Interviewer: The target is integration host factor subunit alpha from Sutterella: MFHYDTPETSGSSTLNKAGLAEVLMQHFDIDRPTAKGFVEGFFELISEHLVRGDTVKIPGLGNFSVRDKVARPGRNLKTGETVIITERRVVTFHPSGTLNARVTENLVPQSGPWDEKPKR

The starting minibinder is: HEEEELAEEEDRDYSEASVAQTFNIFLELGKRFFPGKESETRATLQAAVDGAPSKAHAFTNLLFAFGRLLKRLRAQ

The two are predicted to dock like this:
């Protein structure tokens, strides 16, 4: 059941864990099992901290935060019945202001708003 | 002028706490990759933080230092 490799992502630049491992292999001249192990271990450590409720702060990149959402009443709009939205915890990522500024500053060759129309 | 420096310092994502937590994440990872070599791992990561030109570079410097540890210590 995957429905996942929607072709439109072909041609787009999407970095995933395998791609990170390849970058590390090339940059640090290490073999693939070592690079994959690092990538997997790094994100597993981040996940473990988040599961414990810790905030994970990465300078220059942003913060992963955990927010608690309390149980509260809601309403089924079709029936009018009150239902309970159960409590849960969610993880959010808050990019650093510096990262956002860098992204904006390096926005590609600046097809600015005056370009108005996306080709195609 | 100082407004740009203040903006960087006011970016809470670059606080000393943020850098310290990042350092600890890499240190915890190093304990998993290089058991028995904690002293060398810590010294290398600490030098990377100390040598960072700014708090904004701490993650990159830690990543590069860890990559060098992977190359050096995993080959052993």
């Amino acid at each position: 059941m995957f429905h996942y490799d929607t072709p439109e992502t072909s041609g787009s630049s999407t970095l995933n864990k395998a791609g990170l491992a390849e970058v590390l292999m090339q940059h640090f001249d290490i073999d693939r099992p070592t690079a994959k192990g690092f990538v997997e271990g790094f994100f597993e450590l981040i996940s473990e901290h988040l599961v414990r409720g810790d905030t994970v702060k990465i300078p220059g990149l942003g913060n992963f935060s955990v927010r608690d959402k309390v149980a509260r009443p809601g309403r089924n709009l079709k029936t009018g019945e009150t239902v309970i939205i159960t409590e849960r915890r969610v993880v959010t990522f808050h990019p650093s202001g510096t990262l956002n500024a860098r992204v904006t500053e390096n926005l590609v060759p600046q097809s600015g708003p005056w370009d108005e129309k996306p080709k195609r | 002028h100082e407004e740009e420096e203040l903006a960087e310092e006011e970016d809470r994502d670059y606080s000393e706490a943020s850098v310290a937590q990042t350092f600890n994440i890499f240190l915890e990872l190093g304990k998993r990759f290089f058991p028995g070599k904690e002293s060398e791992t810590r010294a290398t990561l600490q030098a990377a933080v100390d040598g960072a030109p700014s708090k904004a570079h701490a993650f990159t410097n830690l990543l590069f230092a860890f990559g060098r540890l992977l190359k050096r210590l995993r080959a052993q």

Where do they meet?

Designer: Binder helices 2 and 4 cover a hydrophobic surface around the target's helical residues F28, F38, F42 and L45, and reach a target strand carrying K57. All structures and binding outcomes here are computed, not measured.

Interviewer: Suppose D13→N + F66→V + R68→L enters the binder. What happens to binding?

Designer: It probably weakens. In helix 4, F66 rests against target F38, while binder D13 and R68 only graze the target. Valine may fall short of F38, but this design has no reliable bound structure, and the mutations aren't separated.

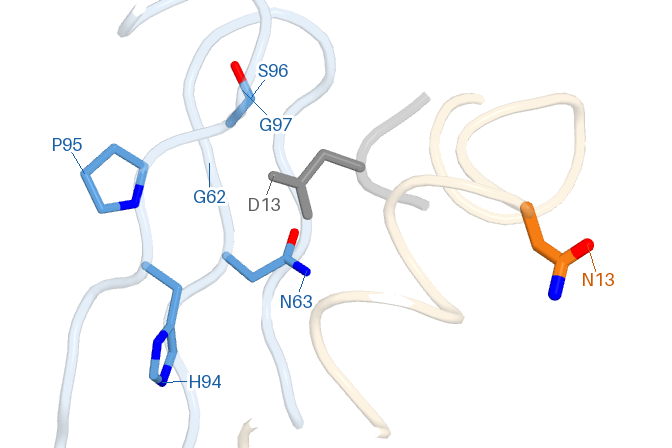
D13→N overlaid on the earlier pose, old side chain gray and new orange, with target residues including S96 and G97 in blue. Only one of the repeated predictions is pictured each time, with dashes for its possible hydrogen bonds; the text counts only contacts that most of the models share.

Interviewer: Does I25→T + F59→H + F66→H bind better or worse than the current lead?

Designer: Far worse, by prediction. Binder I25, in helix 2, contacts target F42; F59 meets target F42 and I58; F66 meets target F38. The new placement is uncertain, but three polar replacements probably suit this greasy surface poorly.

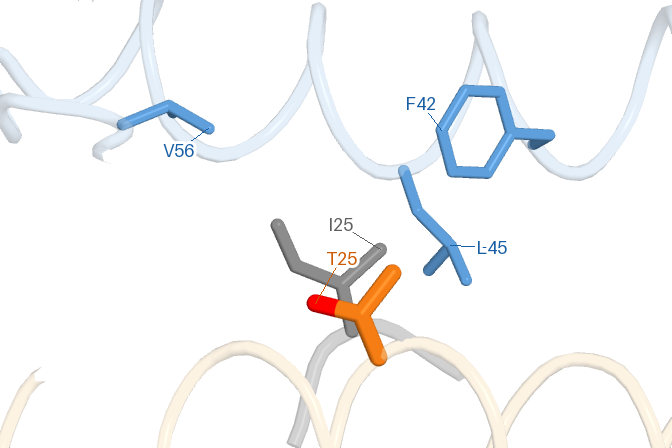
I25→T beside target F42, L45 and V56.

Interviewer: What happens to affinity with D13→T + F26→L + L70→N?

Designer: Predicted affinity falls sharply. F26, in helix 2, lies against target F38 and F42, and L70, in helix 4, against target I30, T34 and F38. Shrinking one and making the other polar could loosen both helices, though no dependable structure confirms it.

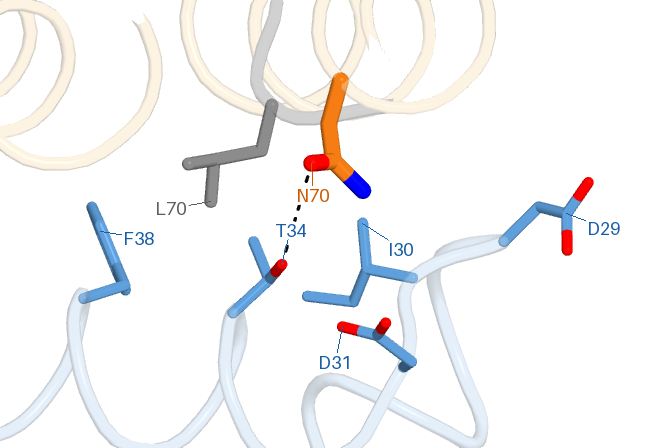
L70→N beside target I30, T34 and F38.

Interviewer: What does L63→A do to affinity?

Designer: It's expected to reduce it. L63 reaches from helix 4 to target F38. Alanine's lone methyl group presumably leaves a gap there.

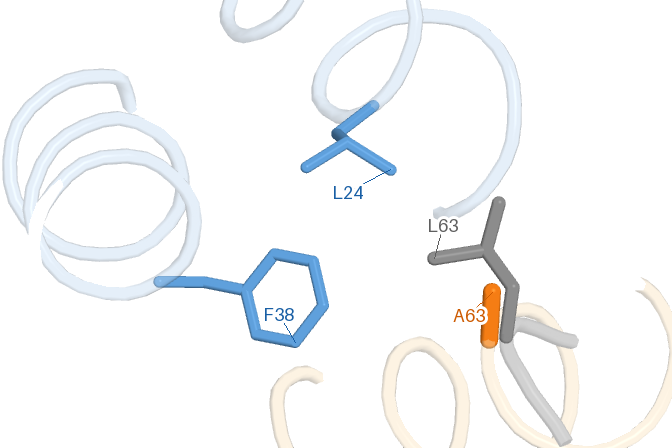
L63→A with target L24 and F38.

Interviewer: Does L70→Y improve recognition of the target?

Designer: No, predicted recognition worsens. Leucine nestles among target I30, T34 and F38. Tyrosine's position is unresolved, but its long, rigid ring may fit that space badly.

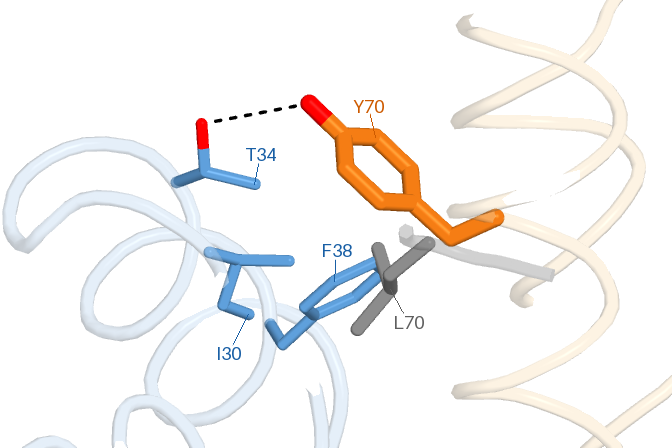
L70→Y with target I30, T34 and F38.

Interviewer: D13→L: keep or toss?

Designer: Toss here; modelled binding worsens. D13, in helix 1, only brushes target P59, G60, S96 and G97, and those faint contacts don't explain the loss.

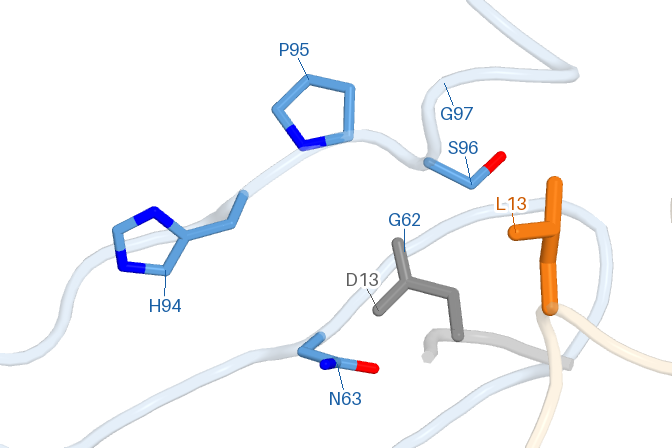
D13→L overlaid on the earlier pose, near target S96 and G97.

Interviewer: Suppose the binder carries E28→H + L29→S + F64→T. What happens?

Designer: Binding probably weakens. From helix 2, L29 touches target F38, G41, F42 and L45, and E28 also leans on L45. From helix 4, F64 meets target H27 and F28. Small, polar serine and threonine would plausibly bury less surface, but no single mutation can be blamed.

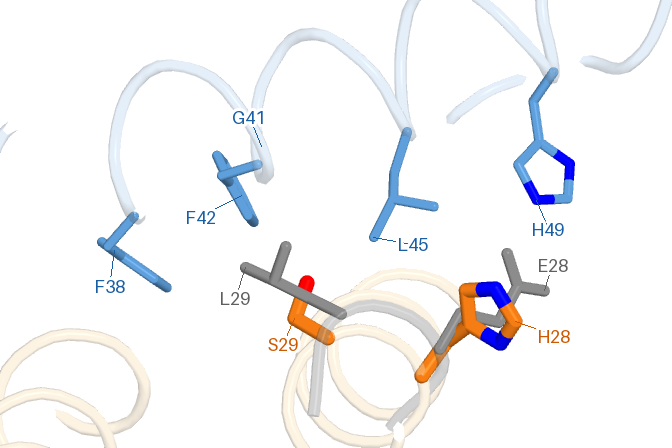
L29→S and E28→H with target F38, G41, F42, L45 and H49.

Interviewer: Before I order L70→H, is it better or worse than the current lead?

Designer: Worse; computed binding drops. No trustworthy pose emerges, but a flat, polar ring seems a poor substitute for leucine against target I30 and F38.

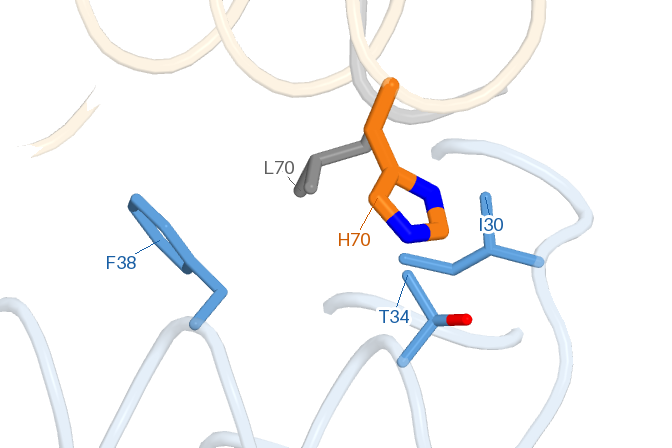
L70→H overlaid on the earlier pose, with target I30, T34 and F38.

Interviewer: How does affinity respond to F26→S?

Designer: It's predicted to fall. Binder F26 forms an aromatic cluster with target F38 and F42. Serine likely gives up that packing and leaves a hydroxyl in nonpolar surroundings.

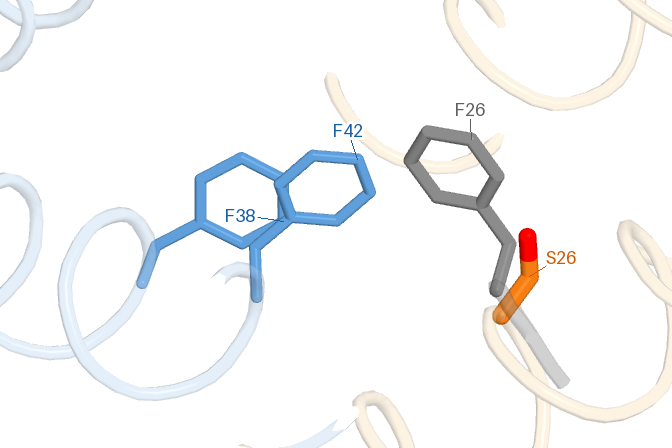
F26→S beside target F38 and F42.

Interviewer: What does T22→Y do to affinity?

Designer: Reduces it, in the prediction. T22, in helix 2, hydrogen-bonds to the backbone of target K57. Tyrosine also has a hydroxyl, but probably holds it too far out to make the same bond.

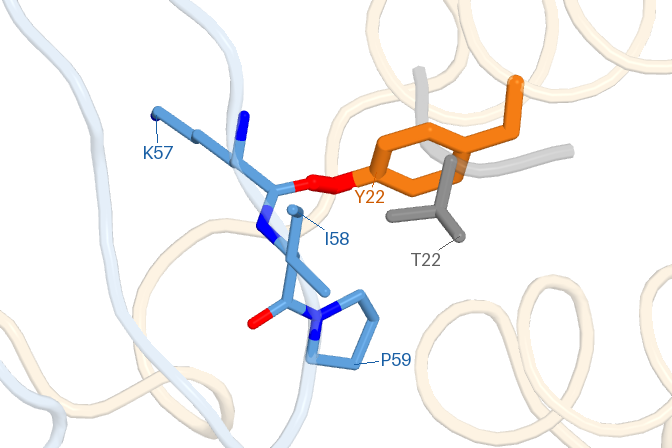
T22→Y with target K57, I58 and P59.

Interviewer: Does D13→Q + L63→I + G67→Y improve recognition?

Designer: No, it's expected to worsen. Isoleucine branches closer to the backbone, which may disturb L63's fit against target F38. Binder G67 skims target F28, so tyrosine could crowd that spot. With three mutations and no clear structure, both ideas are tentative.

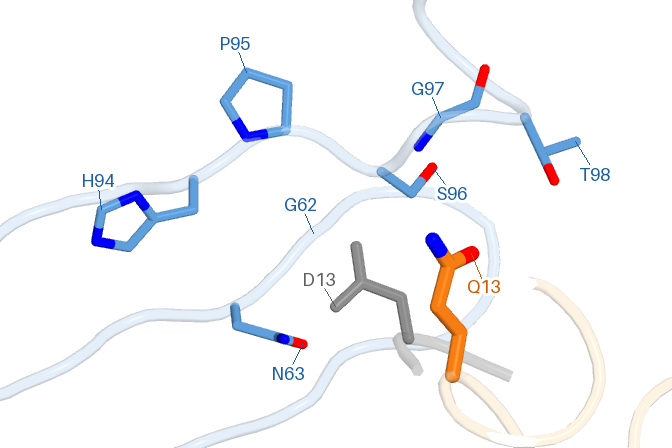
D13→Q near target S96, G97 and T98.

Interviewer: Q21→K: keep or toss?

Designer: Toss; predicted binding worsens. Q21, in helix 2, hydrogen-bonds to the target backbone at T55 and K57 and touches V56. Lysine's side chain cannot accept hydrogen bonds as glutamine's can, and its charge may be unwelcome near target K57.

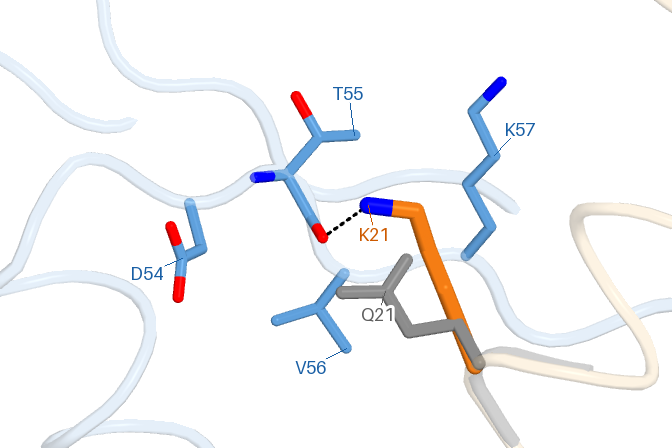
Q21→K beside target D54, T55, V56 and K57.

Interviewer: Suppose D13→T goes in alone. What happens to binding?

Designer: It probably weakens, so the starting design remains the current lead. Again, D13's glancing contacts offer no clear reason.

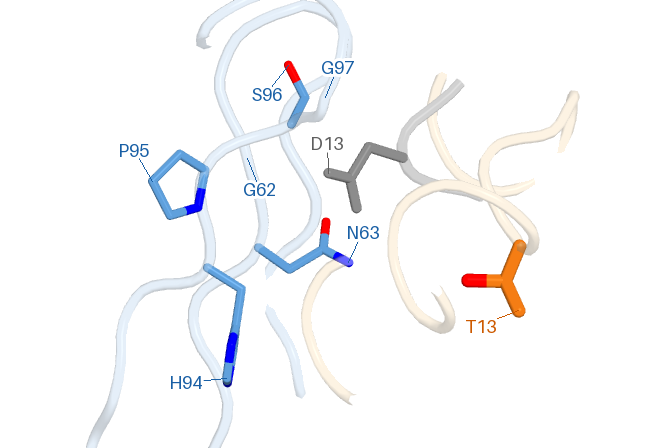
D13→T overlaid on the earlier pose, near target S96 and G97.

Interviewer: Would S18→D bind better or worse than the current lead?

Designer: Far better, by prediction. S18, in helix 2, sits against target K57 and P59. Aspartate keeps the K57 contact and adds a salt bridge to it, a likely source of the gain. The binder also shifts: its L6 meets target G97, and its E10 hydrogen-bonds to the backbone of target G60. In exchange, binder Q21 loses its contacts with target V56 and K57, and binder E3 approaches the like-charged target E105. This design becomes the current lead.

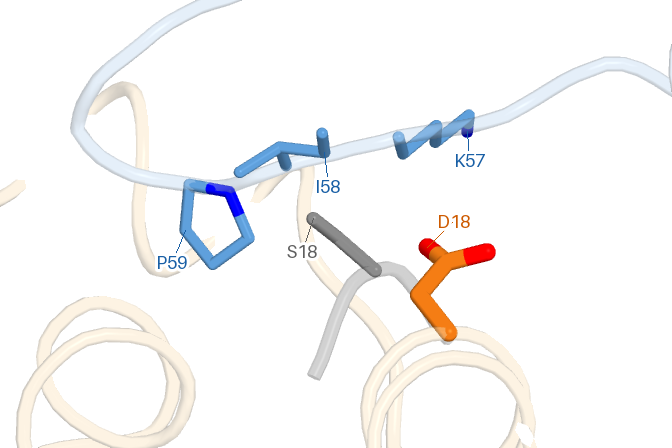
S18→D with target K57, I58 and P59.

Interviewer: What happens to affinity when D13→L + F33→M + R74→L is added?

Designer: Predicted affinity rises greatly, and all three carry forward. In helix 2, M33 retains phenylalanine's contacts with target G37 and F38 and adds T34. In helix 4, R74 hardly reaches target T34, whereas L74 settles against both I30 and T34. Binder L13 makes a backbone hydrogen bond to target K57, and binder R68 now engages target F28.

Wider nonpolar coverage may explain the gain, but the credit can't be divided. D13→L alone hurts the starting design; here it may suit the shifted pose, or simply be outweighed.

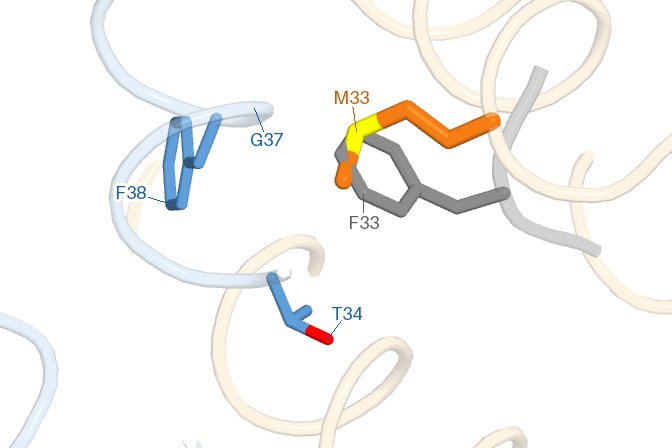
F33→M beside target T34, G37 and F38.

Interviewer: What does T60→I do to affinity?

Designer: It's predicted to leave it about the same. Neither side chain at this helix 4 position keeps a lasting target contact, which probably explains the indifference. The current lead retains threonine.

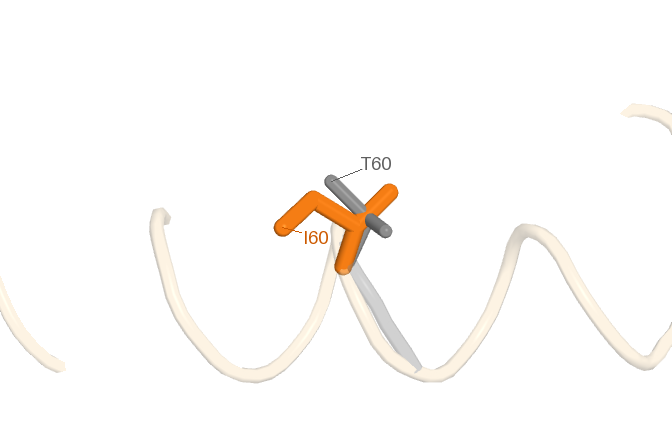
T60→I, with no target residue near enough to draw.

Interviewer: Does L70→W improve recognition?

Designer: No, modelled recognition is much worse. Tryptophan still touches target I30, T34 and F38, and even reaches L24. However, binder F26 loses target F38, and binder M33 loses target T34 and G37. The bulky ring seems to gain its extra contact by wedging helix 2 away.

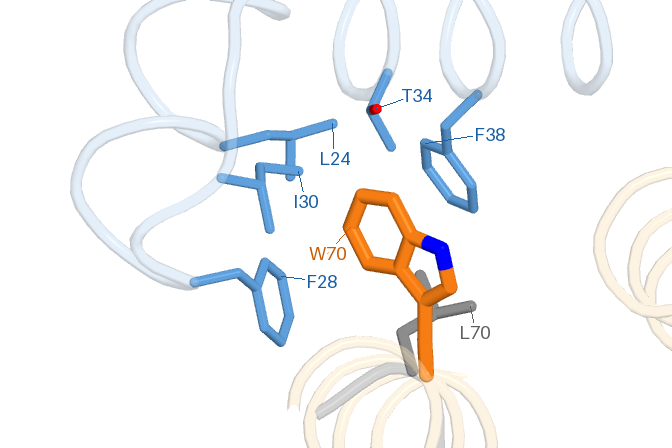
L70→W, with the old binder overlaid on the new pose, near target L24, I30, T34 and F38.

Interviewer: L6→S + A7→P + E10→Y: keep or toss?

Designer: Either; predicted binding is essentially unchanged, so the current lead stays. In helix 1, S6 loses leucine's contact with target G97, while P7 picks one up. Y10 only grazes target N63, giving up glutamate's contact with target P59 and its hydrogen bonds to G60 and T98. Those contacts may matter little, or the mutations may offset one another.

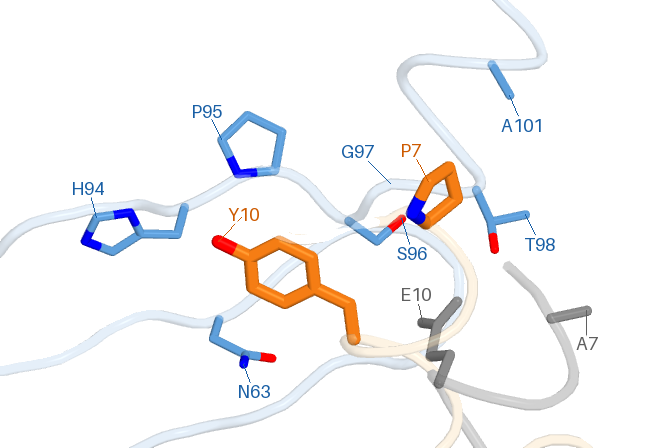
E10→Y and A7→P near target N63, G97 and T98.

Interviewer: Which design comes out best overall?

Designer: The one carrying D13→L + S18→D + F33→M + R74→L. It has a confidently modelled interface and is predicted to bind far better than the start: HEEEELAEEEDRLYSEADVAQTFNIFLELGKRMFPGKESETRATLQAAVDGAPSKAHAFTNLLFAFGRLLKRLLAQ

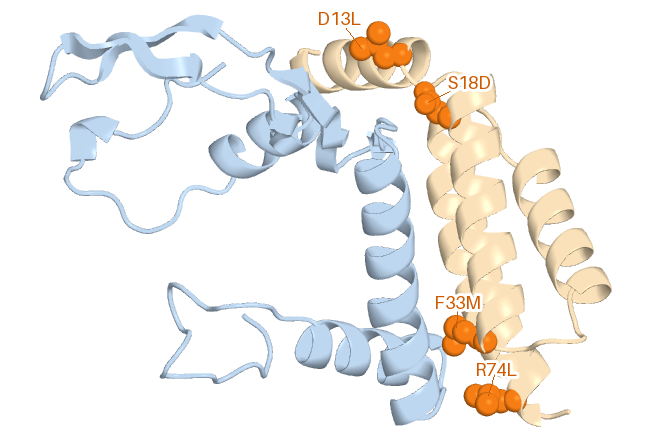
The final complex, target pale blue and binder pale orange, with side chains that differ from the start as orange spheres.

Interviewer: What does this target want from a binder?

Designer: The predictions favor a broad hydrophobic face, with binder I25, F26, L29, L63 and F66 covering target F38, F42 and L45. Single mutations most directly support a large nonpolar residue at 26 and leucines at 63 and 70. Binder M33 and L74 extend that face around target T34, though their support comes only from a combined change.

Along the target strand, the predictions favor specific polar partners: aspartate at binder position 18 to pair with target K57, and glutamine at 21 and threonine at 22, at least in the starting pose. They disfavor small or polar replacements in the hydrophobic face, lysine at 21, and rings at 70, where a snug fit appears to matter more than extra reach.